Side-chain replacements in a minibinder against a DUF5082 protein

The target was a DUF5082 domain-containing protein from Peribacillus deserti: MMTNEKILELYNEFNDLKELETAQSSYISELRAEQAHIKSVMELSYSWRSGKGYEAFSEELEQYFQDFSTKIDSLQSLVGDIQNAIKDLETRIQRAMQELMNNVST

The starting design was a minibinder of 66 residues: NFLDYMSIGEAKEFLKNKYNELLQSIPDVMEELLKKYFPDENEPNEAKRKVRRAMRRLIRRARALI

The site was an extended, mostly helical surface, where hydrophobic target residues such as Leu20, Ile38, Phe57, Phe68 and Leu78 lay among acidic ones such as Glu30, Glu34, Glu60 and Asp81. The binder covered it with an N-terminal loop, two helices and the loop joining them. All structures and binding outcomes here were computed, and none was measured experimentally. Each variant was made from, and compared with, the best design so far, called the incumbent.

The variant carrying Asn1Lys and Tyr37Val was predicted to bind far worse than the start. Binder Asn1 had hydrogen-bonded to the backbone of target Asp81. Binder Tyr37, at the end of the first helix, had rested against target Tyr46, Phe57 and Glu60 and hydrogen-bonded to that glutamate. The variant could not be placed reliably on the target, so its contacts were unknown, and this result alone could not apportion the loss.

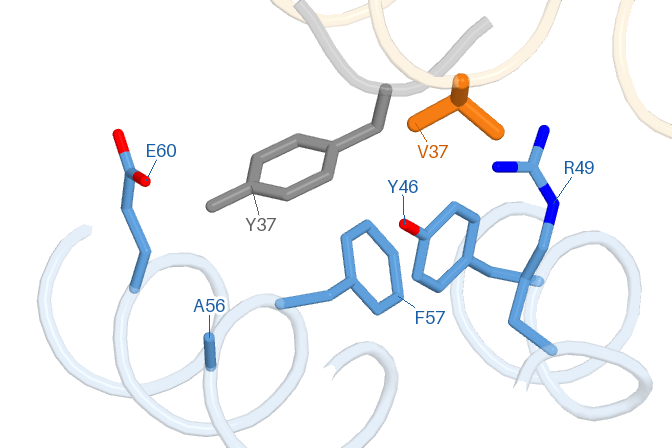
Tyr37Val overlaid on the earlier pose, with the old side chain in gray, the new one in orange and target Tyr46, Arg49, Phe57 and Glu60 in blue. Here and below, any dashes link polar atoms that lie close in one sampled model; only those that persist from model to model count as bonds in the text.

Tyr37Val alone was annotated as affinity-reducing in the prediction. Valine still touched target Tyr46 and Phe57 and kept a backbone hydrogen bond to target Arg49, but it lost both the packing and the hydrogen bond with Glu60. Tyrosine's reach and hydroxyl group probably suited this partly aromatic, partly acidic patch. The milder loss also suggested that Asn1Lys had added to the damage in the pair.

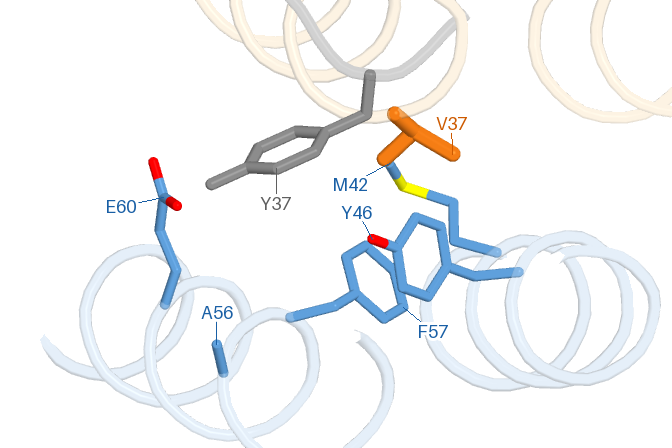
Tyr37Val with target Met42, Tyr46, Ala56, Phe57 and Glu60.

The thing to know about Leu15His with Tyr37Arg is that it greatly weakened the modelled interaction. Leu15, in the binder's first helix, had nestled against target Leu20, Gln24 and Leu78, and no trustworthy arrangement emerged for the variant. A polar ring among leucines could have been costly, as could the loss of the aromatic ring at binder position 37, but the effects were not separable.

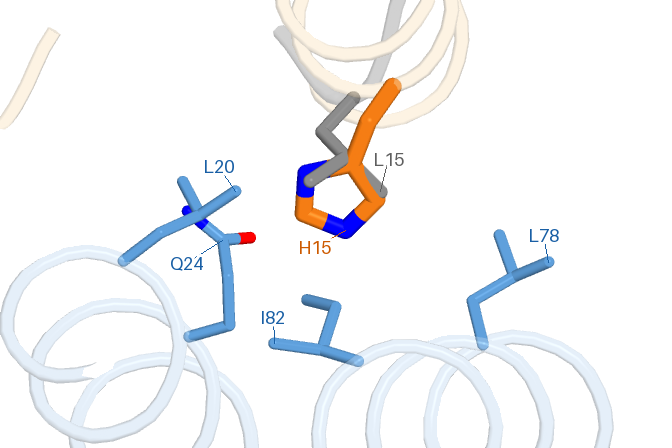
Leu15His overlaid on the earlier pose, with target Leu20, Gln24, Leu78 and Ile82.

Scoring Lys50Ala predicted better binding to the target, and this variant became the incumbent. In the binder's second helix, Lys50 had leaned on target Val41, which alanine only grazed. Binder Tyr19 also lost contact with target Leu31, so the contacts did not explain the gain. Alanine's preference for helices, or the removal of a charge beside a hydrophobic surface, may have helped.

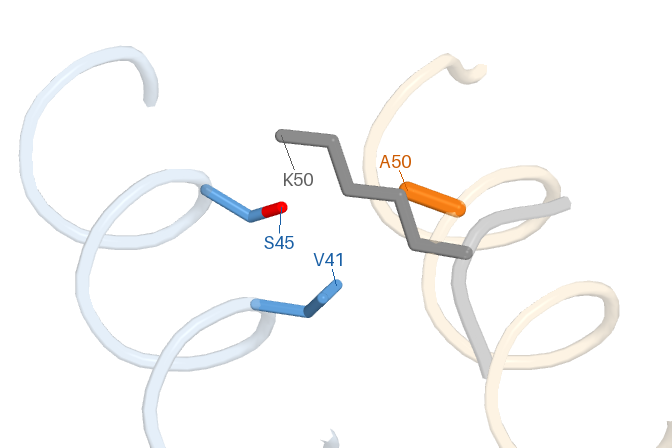
Lys50Ala with target Val41 and Ser45, the old binder overlaid on the new pose.

The Leu15Trp variant was predicted to bind about as well as the incumbent and was not kept. Leucine had touched target Gln24 and Leu78, and the larger indole reached Tyr27 and Leu75 as well. However, the binder shifted, and its Tyr19 lost a hydrogen bond to target Gln24 and packing against Gln24 and Leu75. The new contacts, which included a salt bridge from binder Lys12 to target Glu19, apparently just offset those lost.

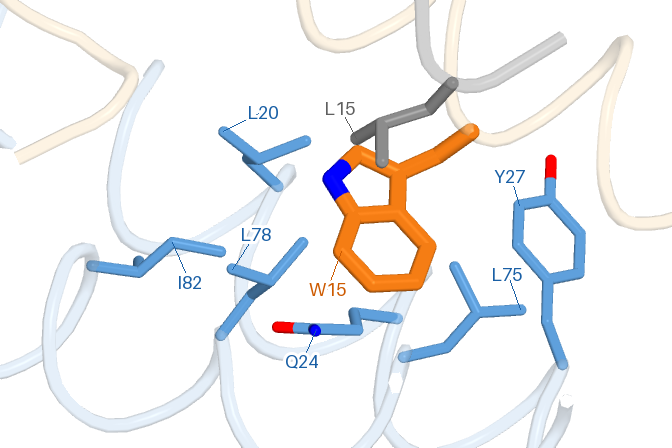
Leu15Trp with target Gln24, Tyr27, Leu75 and Leu78.

The computed annotation for Arg61Asn was affinity-neutral, and the incumbent stayed. Arg61, in the binder's second helix, had formed salt bridges with target Glu30 and Glu34. Asparagine remained against Glu34 and hydrogen-bonded to it. A neutral donor seemed sufficient, perhaps because surface salt bridges repay little more than the cost of displacing water from the charges.

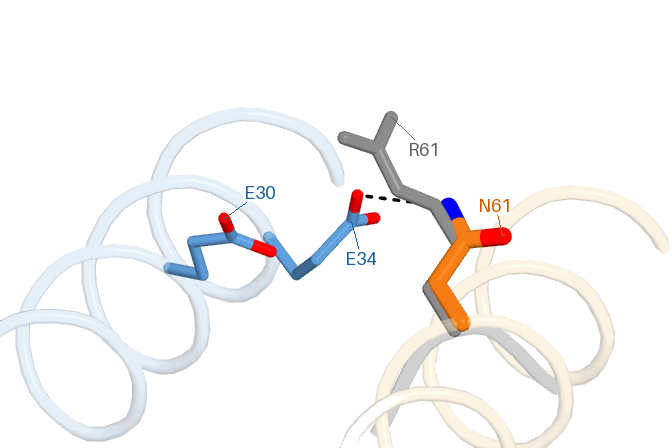
Arg61Asn with target Glu30 and Glu34.

The main point about Phe14Leu is that it weakened the predicted interaction. Phe14, in the binder's first helix, had only brushed target Leu78, and leucine made no lasting contact. The binder's N-terminus rearranged, however: Asn1 left target Asp81 for Asp88, and Leu3 left target Ile82 for Ala85. The ring may therefore have helped to position this end of the binder while contributing little directly.

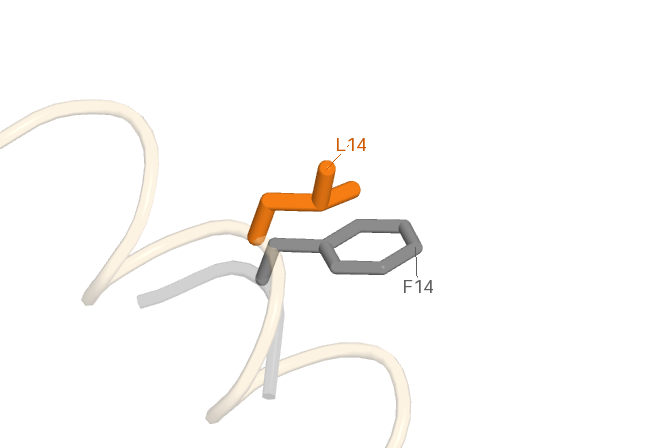
Phe14Leu, the old binder overlaid on the new pose, with no target residue near enough to draw.

Modelling Leu65Tyr suggested poorer binding to the target. Near the end of the binder's second helix, both side chains lay against target Tyr27 and Glu30, and binder Met30 even gained a contact with target Leu61. The contacts offered no clear reason for the loss, and leucine was retained.

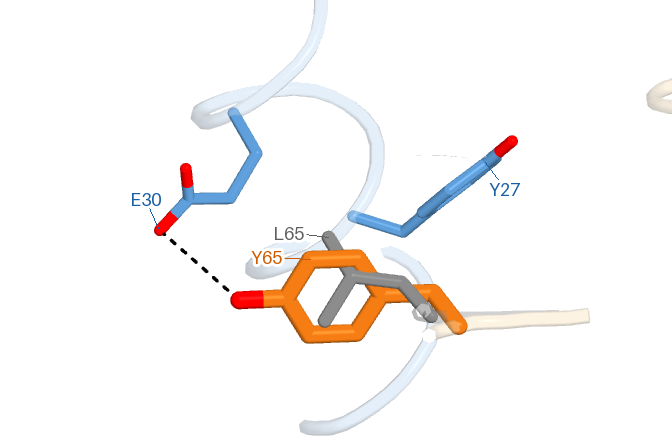
Leu65Tyr with target Tyr27 and Glu30.

The Arg57Gln variant was expected to bind about equally well and was set aside. Arg57, in the binder's second helix, had touched target His37 and formed a salt bridge with target Glu34, whereas glutamine found no steady partner. Elsewhere, binder Lys16 gained target Tyr27, and binder Tyr19 exchanged target Gln24 for Leu31. Either the salt bridge was worth little or such adjustments made up for it.

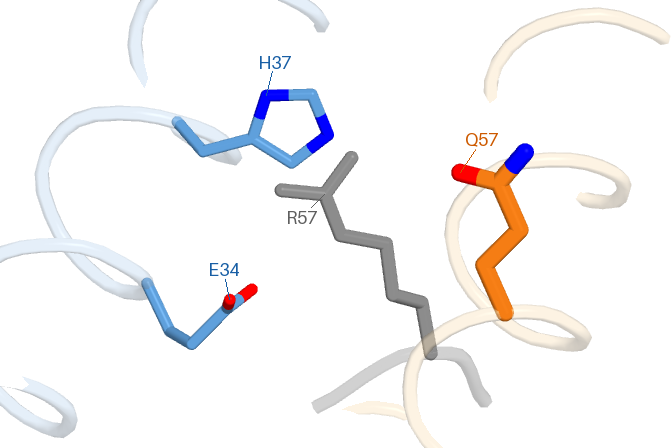
Arg57Gln with target Glu34 and His37.

Leu33Glu was annotated as strongly affinity-reducing in the prediction. Leu33, late in the binder's first helix, had sat against target Phe57, Glu60 and Leu61, and with glutamate the binder found no dependable placement. A carboxylate here would probably pay twice, by shedding water beside hydrophobic residues and by approaching the like charge of target Glu60.

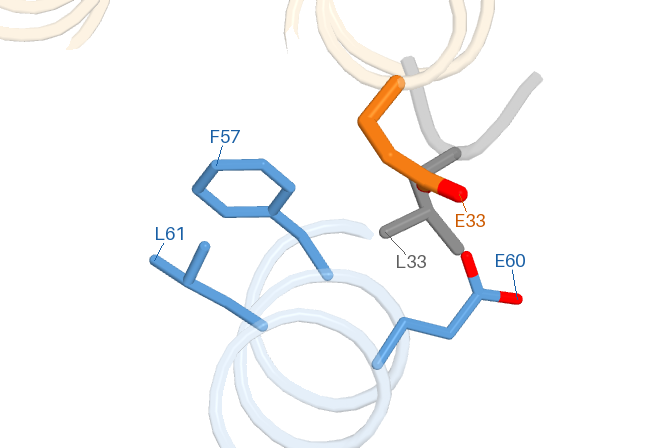
Leu33Glu with target Phe57, Glu60 and Leu61.

The thing to know about Lys12His with Arg57Glu is that it strengthened the predicted interaction, so both replacements joined Lys50Ala in the incumbent. In the binder's first helix, His12 touched target Leu20 as lysine had. Binder Glu57 gave up arginine's contacts with target Glu34 and His37. The gains lay elsewhere, as binder Ala11, Lys16 and Tyr19 met target Leu20, Tyr27 and Leu31, respectively, although Tyr19 lost target Gln24 and binder Leu15 lost target Leu78. Much the same rearrangement had accompanied the neutral Arg57Gln, so it did not fully explain the improvement, and neither replacement could be credited alone.

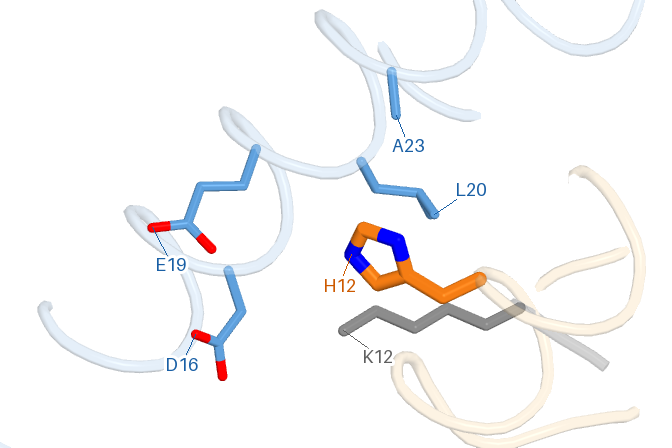
Lys12His with target Asp16, Glu19, Leu20 and Ala23.

Scoring Asn1Gln with Leu33Phe predicted poorer binding than the new incumbent's. Binder Gln1 lost the hydrogen bond to the backbone of target Asp81. Binder Phe33 kept leucine's partners and added target Met42 and Tyr64, but binder Ser25 and Ile26 lost their hydrogen bonds to that tyrosine. The larger ring may have disturbed its neighbours, or the longer amide may have fitted poorly, and the pair could not distinguish these causes.

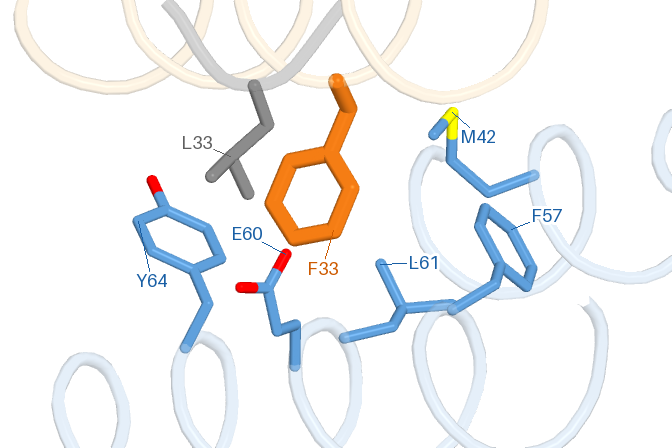
Leu33Phe with target Met42, Phe57, Glu60, Leu61 and Tyr64.

The variant combining Phe2Val and Tyr37Ala was predicted to bind far worse. In the binder's N-terminal loop, Phe2 had covered target Leu78, Asp81 and Ile82, while binder Tyr37 had lain against target Ala56 and Phe57 and hydrogen-bonded to Glu60. No credible complex was obtained. Removing an aromatic ring from each end of the interface probably sacrificed too much packing, though the share due to Phe2Val remained unknown.

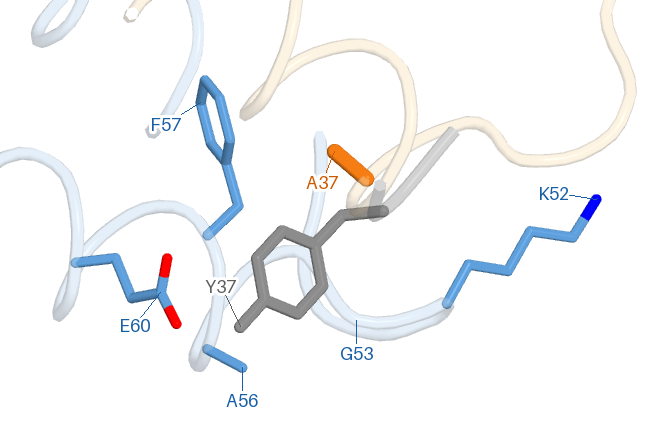
Tyr37Ala overlaid on the earlier pose, with target Gly53, Ala56, Phe57 and Glu60.

The predicted annotation for Phe14Tyr was affinity-neutral, and phenylalanine stayed. Either ring only skimmed target Leu78. Together with the loss on Phe14Leu, this suggested that binder position 14 benefited from an aromatic ring and had room for a hydroxyl group.

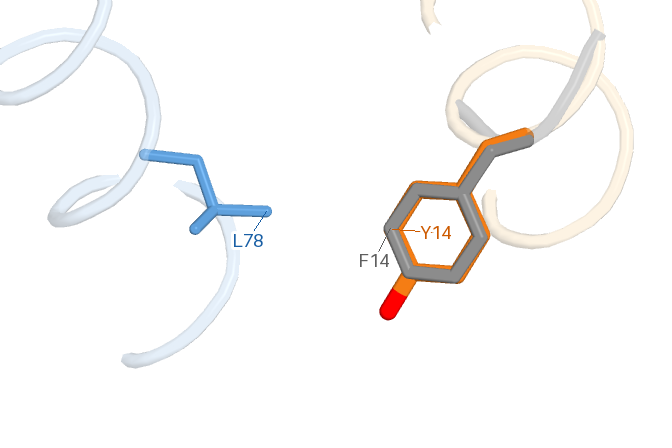
Phe14Tyr with target Leu78.

The main point about Phe38Ile is that it greatly strengthened the modelled interaction, and it entered the incumbent. In the loop between the binder's helices, Phe38 had rested on target Tyr54 and Phe57, whereas isoleucine met target Trp48. Changes spread along the interface: binder Ile26 traded packing on target Tyr64 for target Glu34 and the target's own Ile38, and binder Phe2 gained a backbone hydrogen bond to target Asp81. The smaller, branched side chain may have let the whole binder settle more favorably.

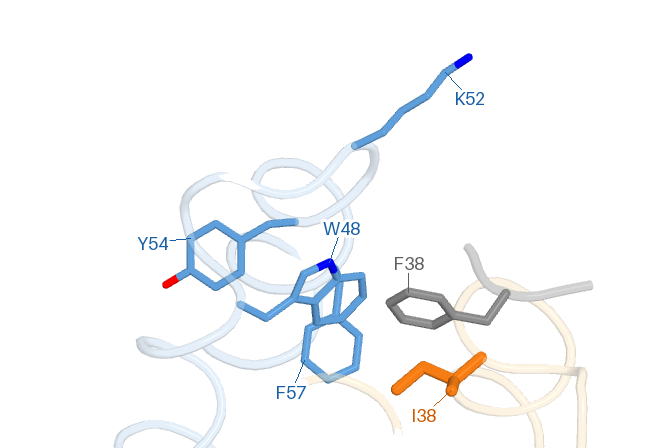
Phe38Ile with target Trp48, Lys52, Tyr54 and Phe57.

Modelling Leu15Ile with Ala50Ile suggested essentially unchanged binding, and neither was adopted. Binder Ile15 kept target Gln24 and exchanged Leu20 for Tyr27, Leu75 and Leu78. Binder Ile50 pressed against target Leu44, which alanine had scarcely reached, but binder Val51 lost that same contact. As with Leu15Trp, packing seemed to have been redistributed without net benefit, although opposing effects of the two replacements remained possible.

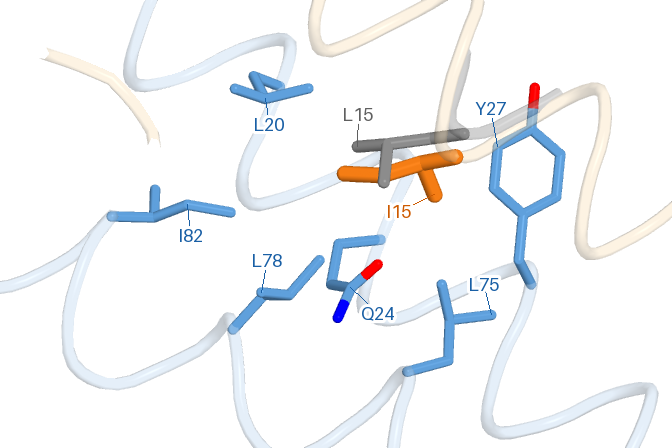
Leu15Ile with target Leu20, Gln24, Tyr27, Leu75 and Leu78.

The best design overall carried Lys12His, Phe38Ile, Lys50Ala and Arg57Glu. It was predicted to bind far better than the start, with a confidently modelled interface.

Its sequence was: NFLDYMSIGEAHEFLKNKYNELLQSIPDVMEELLKKYIPDENEPNEAKRAVRRAMRELIRRARALI

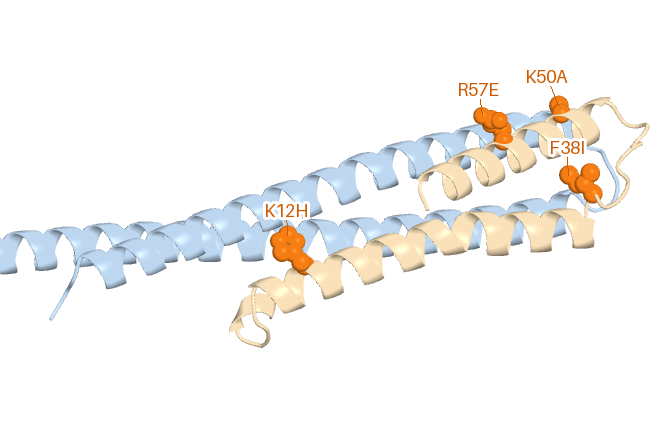
The whole final complex, with the target in pale blue, the binder in pale orange and the side chains that differ from the start as orange spheres.

Against this target, the predictions favored a long hydrophobic face with polar contacts along it. In the final model, binder Phe2 covered target Leu78 and Ile82, next to the hydrogen bond from binder Asn1 to target Asp81. Binder Leu15, Tyr19, Leu22 and Ile26 continued the face across target Leu20, Tyr27, Leu31 and Phe68. The clearest preferences lay at the far end of that helix and in the adjoining loop: leucine at binder position 33 against target Phe57 and Leu61, tyrosine at 37 to reach target Glu60, and isoleucine at 38 beside target Trp48.

Elsewhere in the binder, the predictions favored an aromatic ring at 14, alanine over lysine at 50, and His12 together with Glu57. They tolerated other hydrophobic residues at 15 and did not require arginine at 57 or 61. They argued against a negative charge at 33, a small side chain at 37 and tyrosine at 65. A larger side chain was not predicted to improve binding merely because it touched more of the target.